# A minibinder against a U3 small nucleolar RNA-associated protein 6 domain

The target is a U3 small nucleolar RNA-associated protein 6 N-terminal domain-containing protein from Pentapetalae.

Target sequence: MADVVQFKLERMLNELDDLERRGLFSRREIAEIVKKRRKFEYRLKRPSPLKEDFLAYIDYEKQLDALRRLRKKSVLKKVRREKVEKVRLRLRRRVEDSRHLPACHEPV

Starting minibinder, 72 residues: SEEDELEAAALVEDIAASRRYLRIVRGWLAELESKGNDRLREAMRQLRQIIAFFERRIREDRRELARVRARL

Predicted structure:
């Protein structure tokens, strides 16, 4: 039982560390997520939880999932732009080398 | 492996917790349904929302549990 509790904590921390490494959430945001999840779970584990405790918990988890999905889409869009810009910069260098003219202030 | 065994045990506990939560909420819903009061419609909708959430969590956890057990 104690081993399972420790594993659940490590699993949660590993999941949240992965989100930080992927750039989806900051360290501060992750600390707040951990704090809120522990608060909700504590309320639900009481002998007499309230309907409002369940509603608040599922609403929070739905909001968090929606935010995670939105940020994942934004990060992927940024990565694609960076790859396209990297290709444009390589092509621009090849043109500059062949023309012997500097390219300045063109949109990229 | 030891990590897979702990993961399986954690998933079993998560499923058991979700089943406890469903027992509570389904009990409340059954009570409200027996009254047949239109004023309770929103409360019943909220209880069904909670039930759907934990039912989905159990399905996801059972799927992951099956994957973990296949690795053991």
């Amino acid at each position: 039982m104690a081993d399972v509790v420790q594993f659940k904590l490590e699993r949660m921390l590993n999941e949240l560390d992965d989100l930080e490494r992927r750039g989806l959430f900051s360290r501060r945001e992750i600390a707040e997520i951990v704090k809120k999840r522990r608060k909700f779970e504590y309320r639900l584990k009481r002998p007499s939880p309230l309907k409002e405790d369940f509603l608040a918990y599922i609403d929070y988890e739905k909001q968090l999932d929606a935010l995670r999905r939105l940020r994942k889409k934004s990060v992927l869009k940024k990565v694609r732009r960076e790859k396209v810009e990297k290709v444009r910069l390589r092509l621009r260098r090849r043109v500059e080398d062949s023309r012997h003219l500097p390219a300045c202030h063109e949109p990229v | 492996s030891e990590e897979d065994e702990l993961e399986a045990a954690a998933l079993v506990e998560d499923i058991a917790a979700s089943r406890r939560y469903l027992r509570i909420v389904r009990g409340w819903l059954a009570e409200l349904e027996s009254k047949g009061n239109d004023r309770l419609r929103e409360a019943m909708r909220q209880l069904r929302q909670i039930i759907a959430f934990f039912e989905r969590r159990i399905r996801e956890d059972r799927r992951e549990l099956a994957r973990v057990r296949a690795r053991l």

All structures and binding effects here are predicted by a model, and none is an experimental observation.

The site is mostly helical. Target L44, F54, L55, Y57 and I58 offer a hydrophobic surface, bordered by charged E41, K51, D59, E61 and K62 and by a loop running through R46 to L50. A second patch holds target F7, K8 and R11. The binder's first helix spans both patches, while its second lies along target K51 to K62. Each candidate is made from, and compared with, the best design so far, called the incumbent.

## R20L and W28M

In the first helix, R20 hydrogen-bonds to the backbone of target L44 and R46, and W28 rests against target L50, K51 and F54. Computed binding goes down sharply. The candidate cannot be placed reliably, so its contacts are unknown; losing either the hydrogen-bond donor or the broad ring could be responsible.

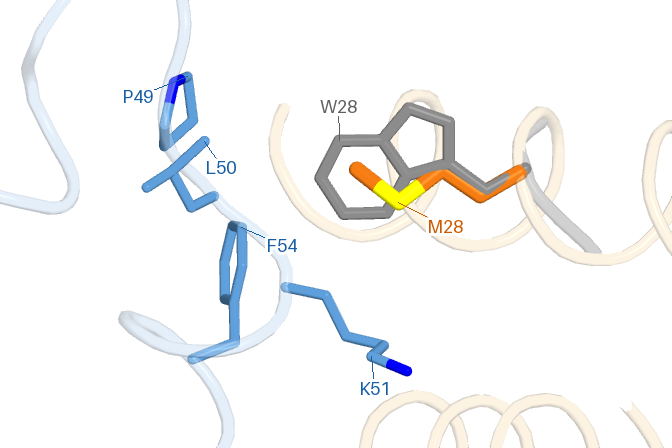
W28M laid onto the incumbent's pose near target P49, L50, K51 and F54, with the old side chain gray, the new one orange and target residues blue. These views use one predicted model apiece and draw its polar contacts as dashes; the text follows the consensus of the predictions, so the two can differ.

## I24F and I50V

Binder I24 grazes target P49, while I50, in the second helix, sits against target F54 and L55. The predicted effect is strongly negative, and no dependable pose emerges. Valine may underfill the hydrophobic contact, or phenylalanine may crowd the target loop.

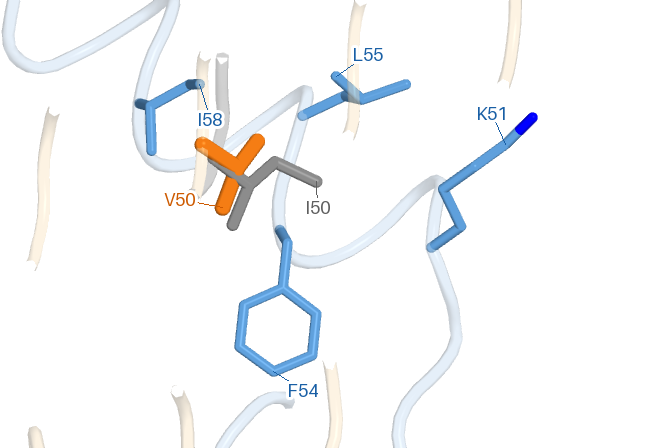
I50V laid onto the incumbent's pose near target K51, F54, L55 and I58.

## L22A and Q49E

Binder L22 has no lasting target contact, and Q49 leans on target I58. Computed binding goes up, and both mutations are carried forward. E49 keeps the I58 contact and adds a salt bridge to target K62. Since A22 also stays clear of the target, the charge pair is the likelier cause, though it is not tested alone.

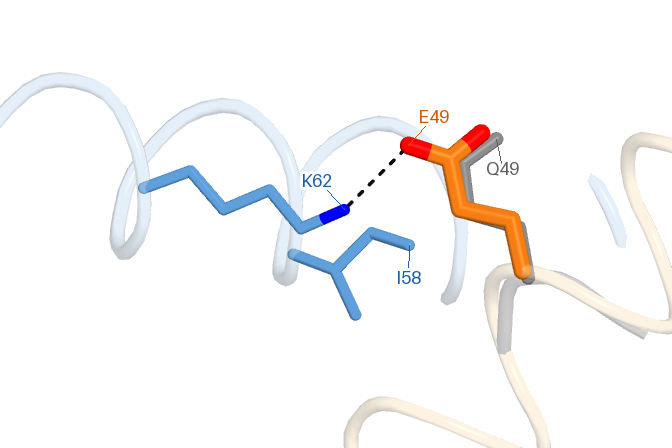
Q49E with target I58 and K62.

## E13S and A43E

Binder E13 touches target V4 and pairs with target K8; A43 only brushes target K51. The predicted effect is positive, making this candidate the incumbent. S13 hydrogen-bonds to K8, and E43 lies against K51 in a salt bridge. The new pair may outweigh the one surrendered, but either mutation could contribute.

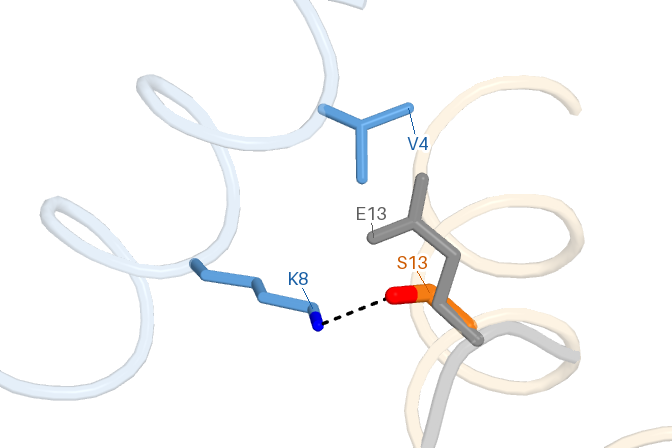
E13S with target V4 and K8.

## Y21R and Q46R

Binder Y21 covers target L44 and F54, while Q46 hydrogen-bonds to target K51 and touches L55. Computed binding is essentially unchanged, so the incumbent stays. Both arginines retain the packing and form salt bridges, position 21 with target E41 and position 46 with target D59. Losing the K51 hydrogen bond and some second-helix packing may offset these gains.

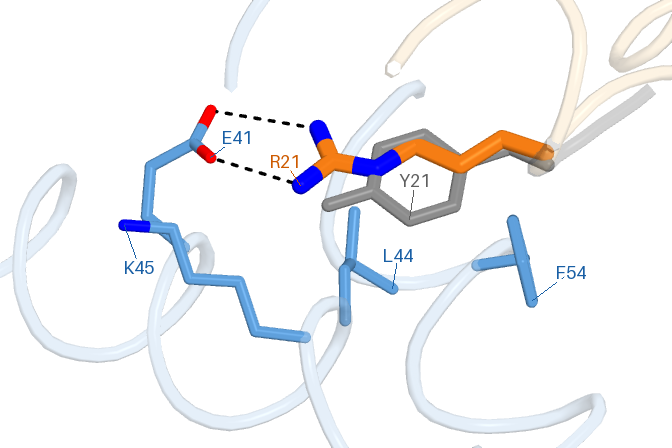
Y21R with target E41, L44, K45 and F54.

## Y21F and E43A

Binder Y21 lies on target L44 and F54, and E43 pairs with target K51. The predicted effect is negative. The binder adopts a different pose, with F21 against target Y57, I58 and E61 and A43 disengaged. The lost hydroxyl or salt bridge may have helped set its orientation.

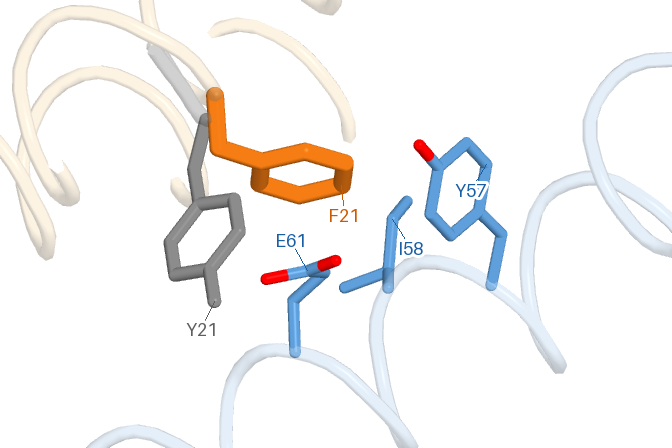
Y21F with target Y57, I58 and E61, the old binder laid onto the new pose.

## D14P and E49D

Binder D14 forms salt bridges with target K8 and R11; E49 contacts target I58 and K62. Computed binding goes down. P14 makes neither bridge, and the shorter D49 pairs with K62 but leaves I58. Proline, lacking a backbone amide hydrogen, may also disturb the first helix.

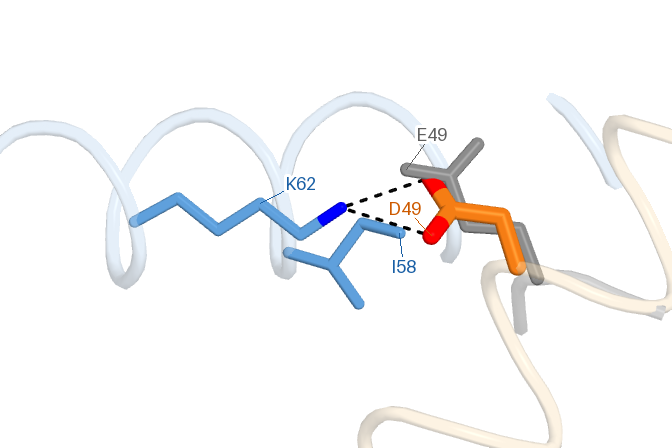
E49D with target I58 and K62.

## R20I and Y21M

Binder R20 holds the target backbone at L44 and R46, next to Y21 on target L44 and F54. The candidate shows a large fall in computed binding. M21 preserves the packing, whereas I20 makes no lasting contact. Isoleucine's side chain cannot donate hydrogen bonds, which points to position 20.

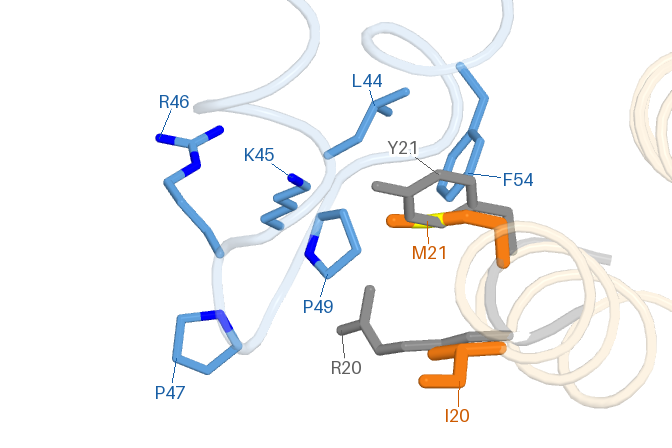
Y21M and R20I with target L44, K45, R46, P47, P49 and F54.

## E3R and Y21R

Near the binder's N-terminus, E3 skims target F7; Y21 still rests on target L44 and F54. Computed binding goes up, and both mutations enter the incumbent. R3 lies against F7, while R21 keeps tyrosine's packing and bridges to target E41. Arginine plausibly suits position 21 by combining a hydrocarbon stem with a charged tip. Y21R gave no net gain alongside Q46R, however, so its own share is uncertain.

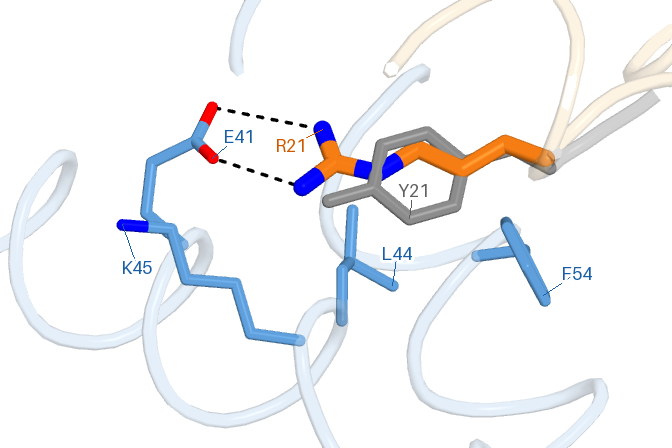
Y21R with target E41, L44, K45 and F54.

## L47D and I50R

Binder L47 touches target K51, and I50 nestles among target F54, L55 and I58. The predicted effect is strongly negative. D47 disengages, and R50 leaves F54 while pairing with target D59. The pose shifts, breaking binder R20's hydrogen bonds and R21's salt bridge. Charge appears poorly suited to this hydrophobic stretch.

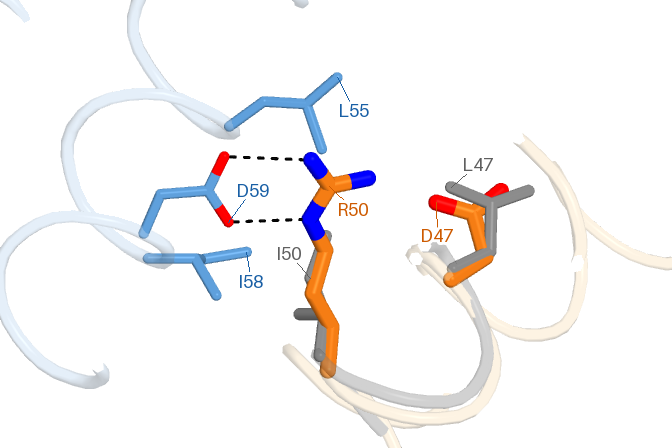
I50R and L47D with target L55, I58 and D59, the old binder laid onto the new pose.

## A9L and Q46W

Binder A9 scarcely reaches target V4, while Q46 contacts target K51 and L55. Here computed binding goes down. L9 settles against V4 and W46 keeps L55, but the K51 hydrogen bond disappears. Binder E43 and E49 also lose packing, suggesting that the bulky ring unsettles its neighbors.

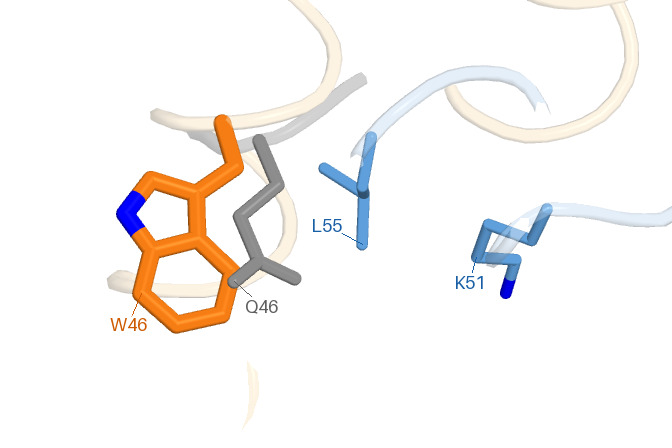
Q46W with target K51 and L55.

## E49M and F54M

Binder E49 touches target I58 and pairs with K62, close to the like charge of target D59. Binder F54 meets the rings of target F54 and Y57. Computed binding drops steeply. Both methionines make only glancing contacts, and the lost salt bridge and aromatic packing probably outweigh any relief from repulsion.

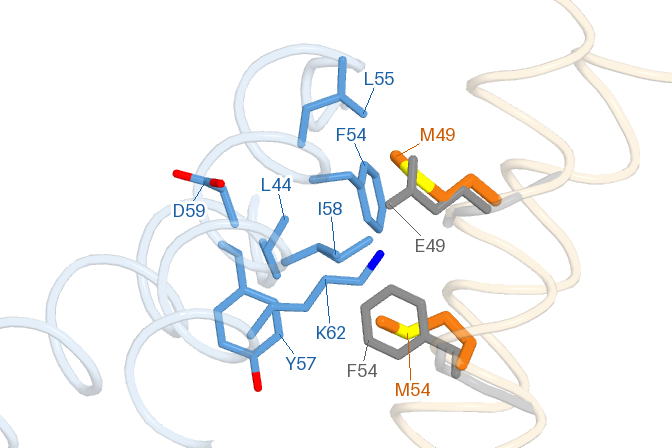
F54M and E49M with target L44, F54, L55, Y57, I58, D59 and K62.

## L6R and S13V

Binder L6 lies against target D3 and F7, and S13 hydrogen-bonds to target K8. The pair has a negative predicted effect. R6 keeps only F7, and V13 has no hydroxyl to offer K8. A new salt bridge from binder E7 to target R11 apparently cannot compensate.

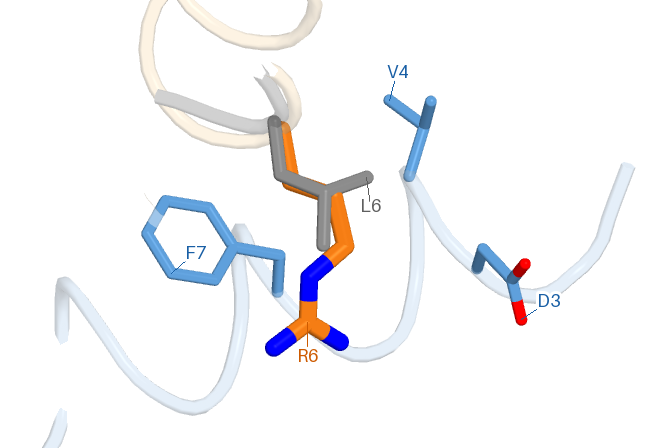
L6R with target D3, V4 and F7.

## E43K and F53L

Binder E43 pairs with target K51, while F53 spreads across target Y57, I58, E61 and K62. Computed binding goes down by a wide margin. L53 reaches only I58, K43 disengages, and binder Q46 loses its bond to K51. Reduced coverage and repulsion between the lysines are both plausible causes.

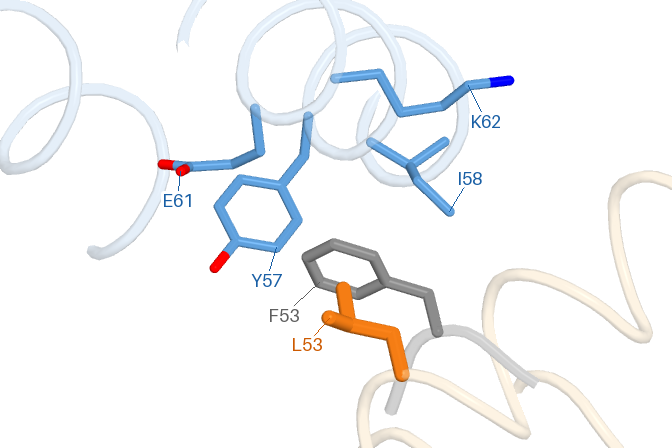
F53L with target Y57, I58, E61 and K62.

## E7S and R21F

Binder E7 rests on target F7; R21 engages target E41, L44 and F54. The predicted effect is large and negative. F21 keeps the packing but cannot pair with E41, and S7 leaves F7. Binder R3, L6 and R20 each lose a contact too, suggesting a loosened first helix.

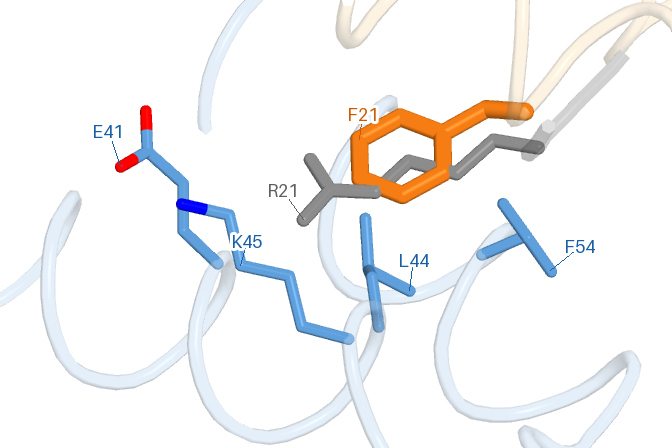
R21F with target E41, L44, K45 and F54.

## W28Q and F53M

Binder W28 covers target P49, L50, K51 and F54, and binder F53 covers target Y57, I58, E61 and K62. Computed binding falls far below the incumbent's. Q28 only hydrogen-bonds to the P49 backbone, and M53 retains just I58. Flexible chains seem unable to replace the broad aromatic faces.

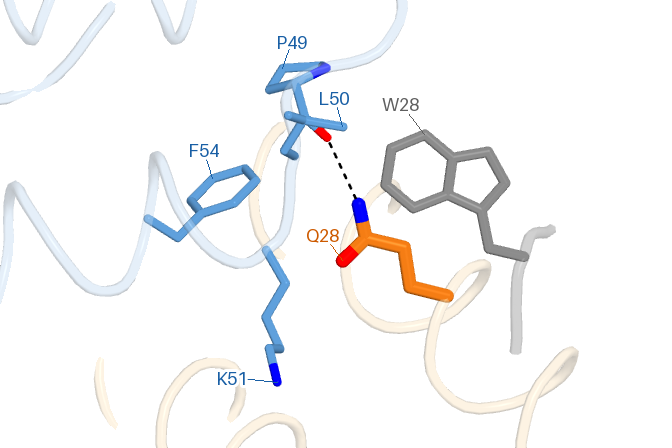
W28Q with target P49, L50, K51 and F54.

## D14I and I24F

Binder D14 bridges target K8 and R11, while I24 lightly touches target P49 and F54. The predicted effect is strongly negative. F24 now presses against both its neighbors, but I14 forms no salt bridges and binder R20 loses its hold on the target backbone. These polar losses probably outweigh the added packing and new contacts with target R11.

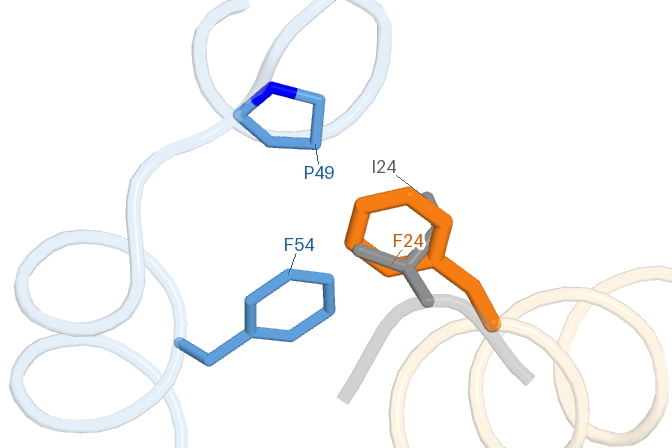
I24F with target P49 and F54.

## E43N and R57D

Binder E43 pairs with target K51, and R57 both lies against and hydrogen-bonds to target Y57. Computed binding goes down. N43 offers K51 a neutral hydrogen bond, likely weaker than the salt bridge, while D57 loses Y57, presumably for lack of reach.

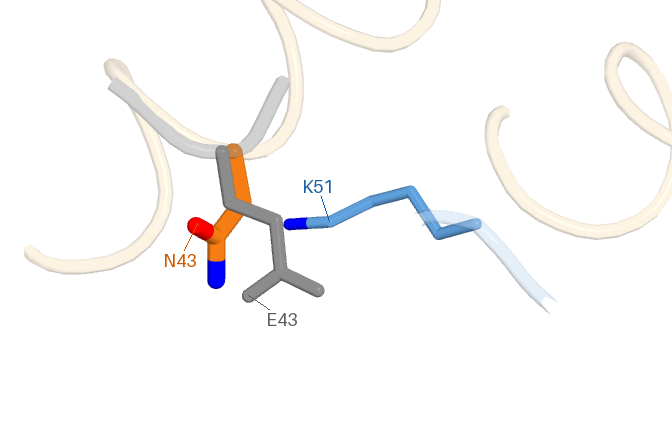
E43N with target K51.

## E43D and I50T

Binder E43 engages target K51, and I50 contacts target F54, L55 and I58. The predicted effect is negative. D43 keeps the charge but loses K51, suggesting that length matters. The smaller, more polar T50 gives up L55, and binder Q46 loses its hydrogen bond, either of which may add to the cost.

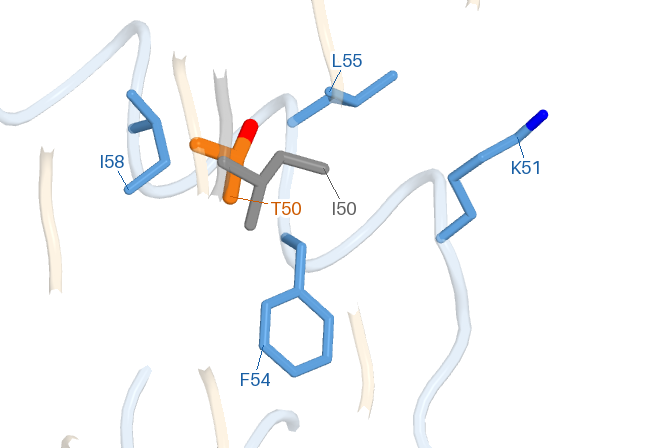
I50T with target K51, F54, L55 and I58.

## The final design

The best design is the incumbent formed by E3R and Y21R, which also carries E13S, L22A, A43E and Q49E. Its computed binding is far above that of the start, and its interface is confidently predicted.

Final sequence: SERDELEAAALVSDIAASRRRARIVRGWLAELESKGNDRLREEMRQLREIIAFFERRIREDRRELARVRARL

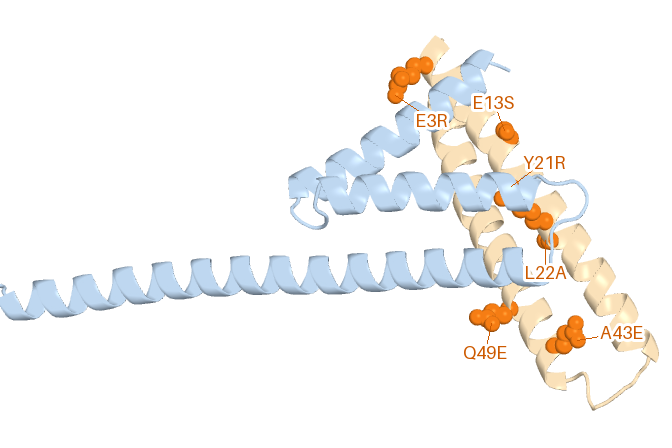
The final complex, with the target pale blue, the binder pale orange and side chains that differ from the start as orange spheres.

## What this target wants from a binder

Because the mutations come in pairs, preferences at single positions are inferences. The predictions favor a hydrophobic center, with aromatic binder W28, F53 and F54 and aliphatic I50 covering the surface around target F54, Y57 and I58.

Around it, they favor polar side chains of matching charge and reach. On the first helix, these are S13 for target K8, D14 for target K8 and R11, R20 for the target backbone at L44 and R46, and R21 for target E41, while binder R3, L6 and E7 cover target F7. On the second, they are E43 and Q46 for target K51, E49 for target K62, and R57 for target Y57.

The predictions disfavor shrinking or charging the central residues, shortening the glutamates at binder positions 43 and 49, placing bulky rings at 24 or 46, and trading the polar contacts at 14, 20 and 21 for nonpolar side chains.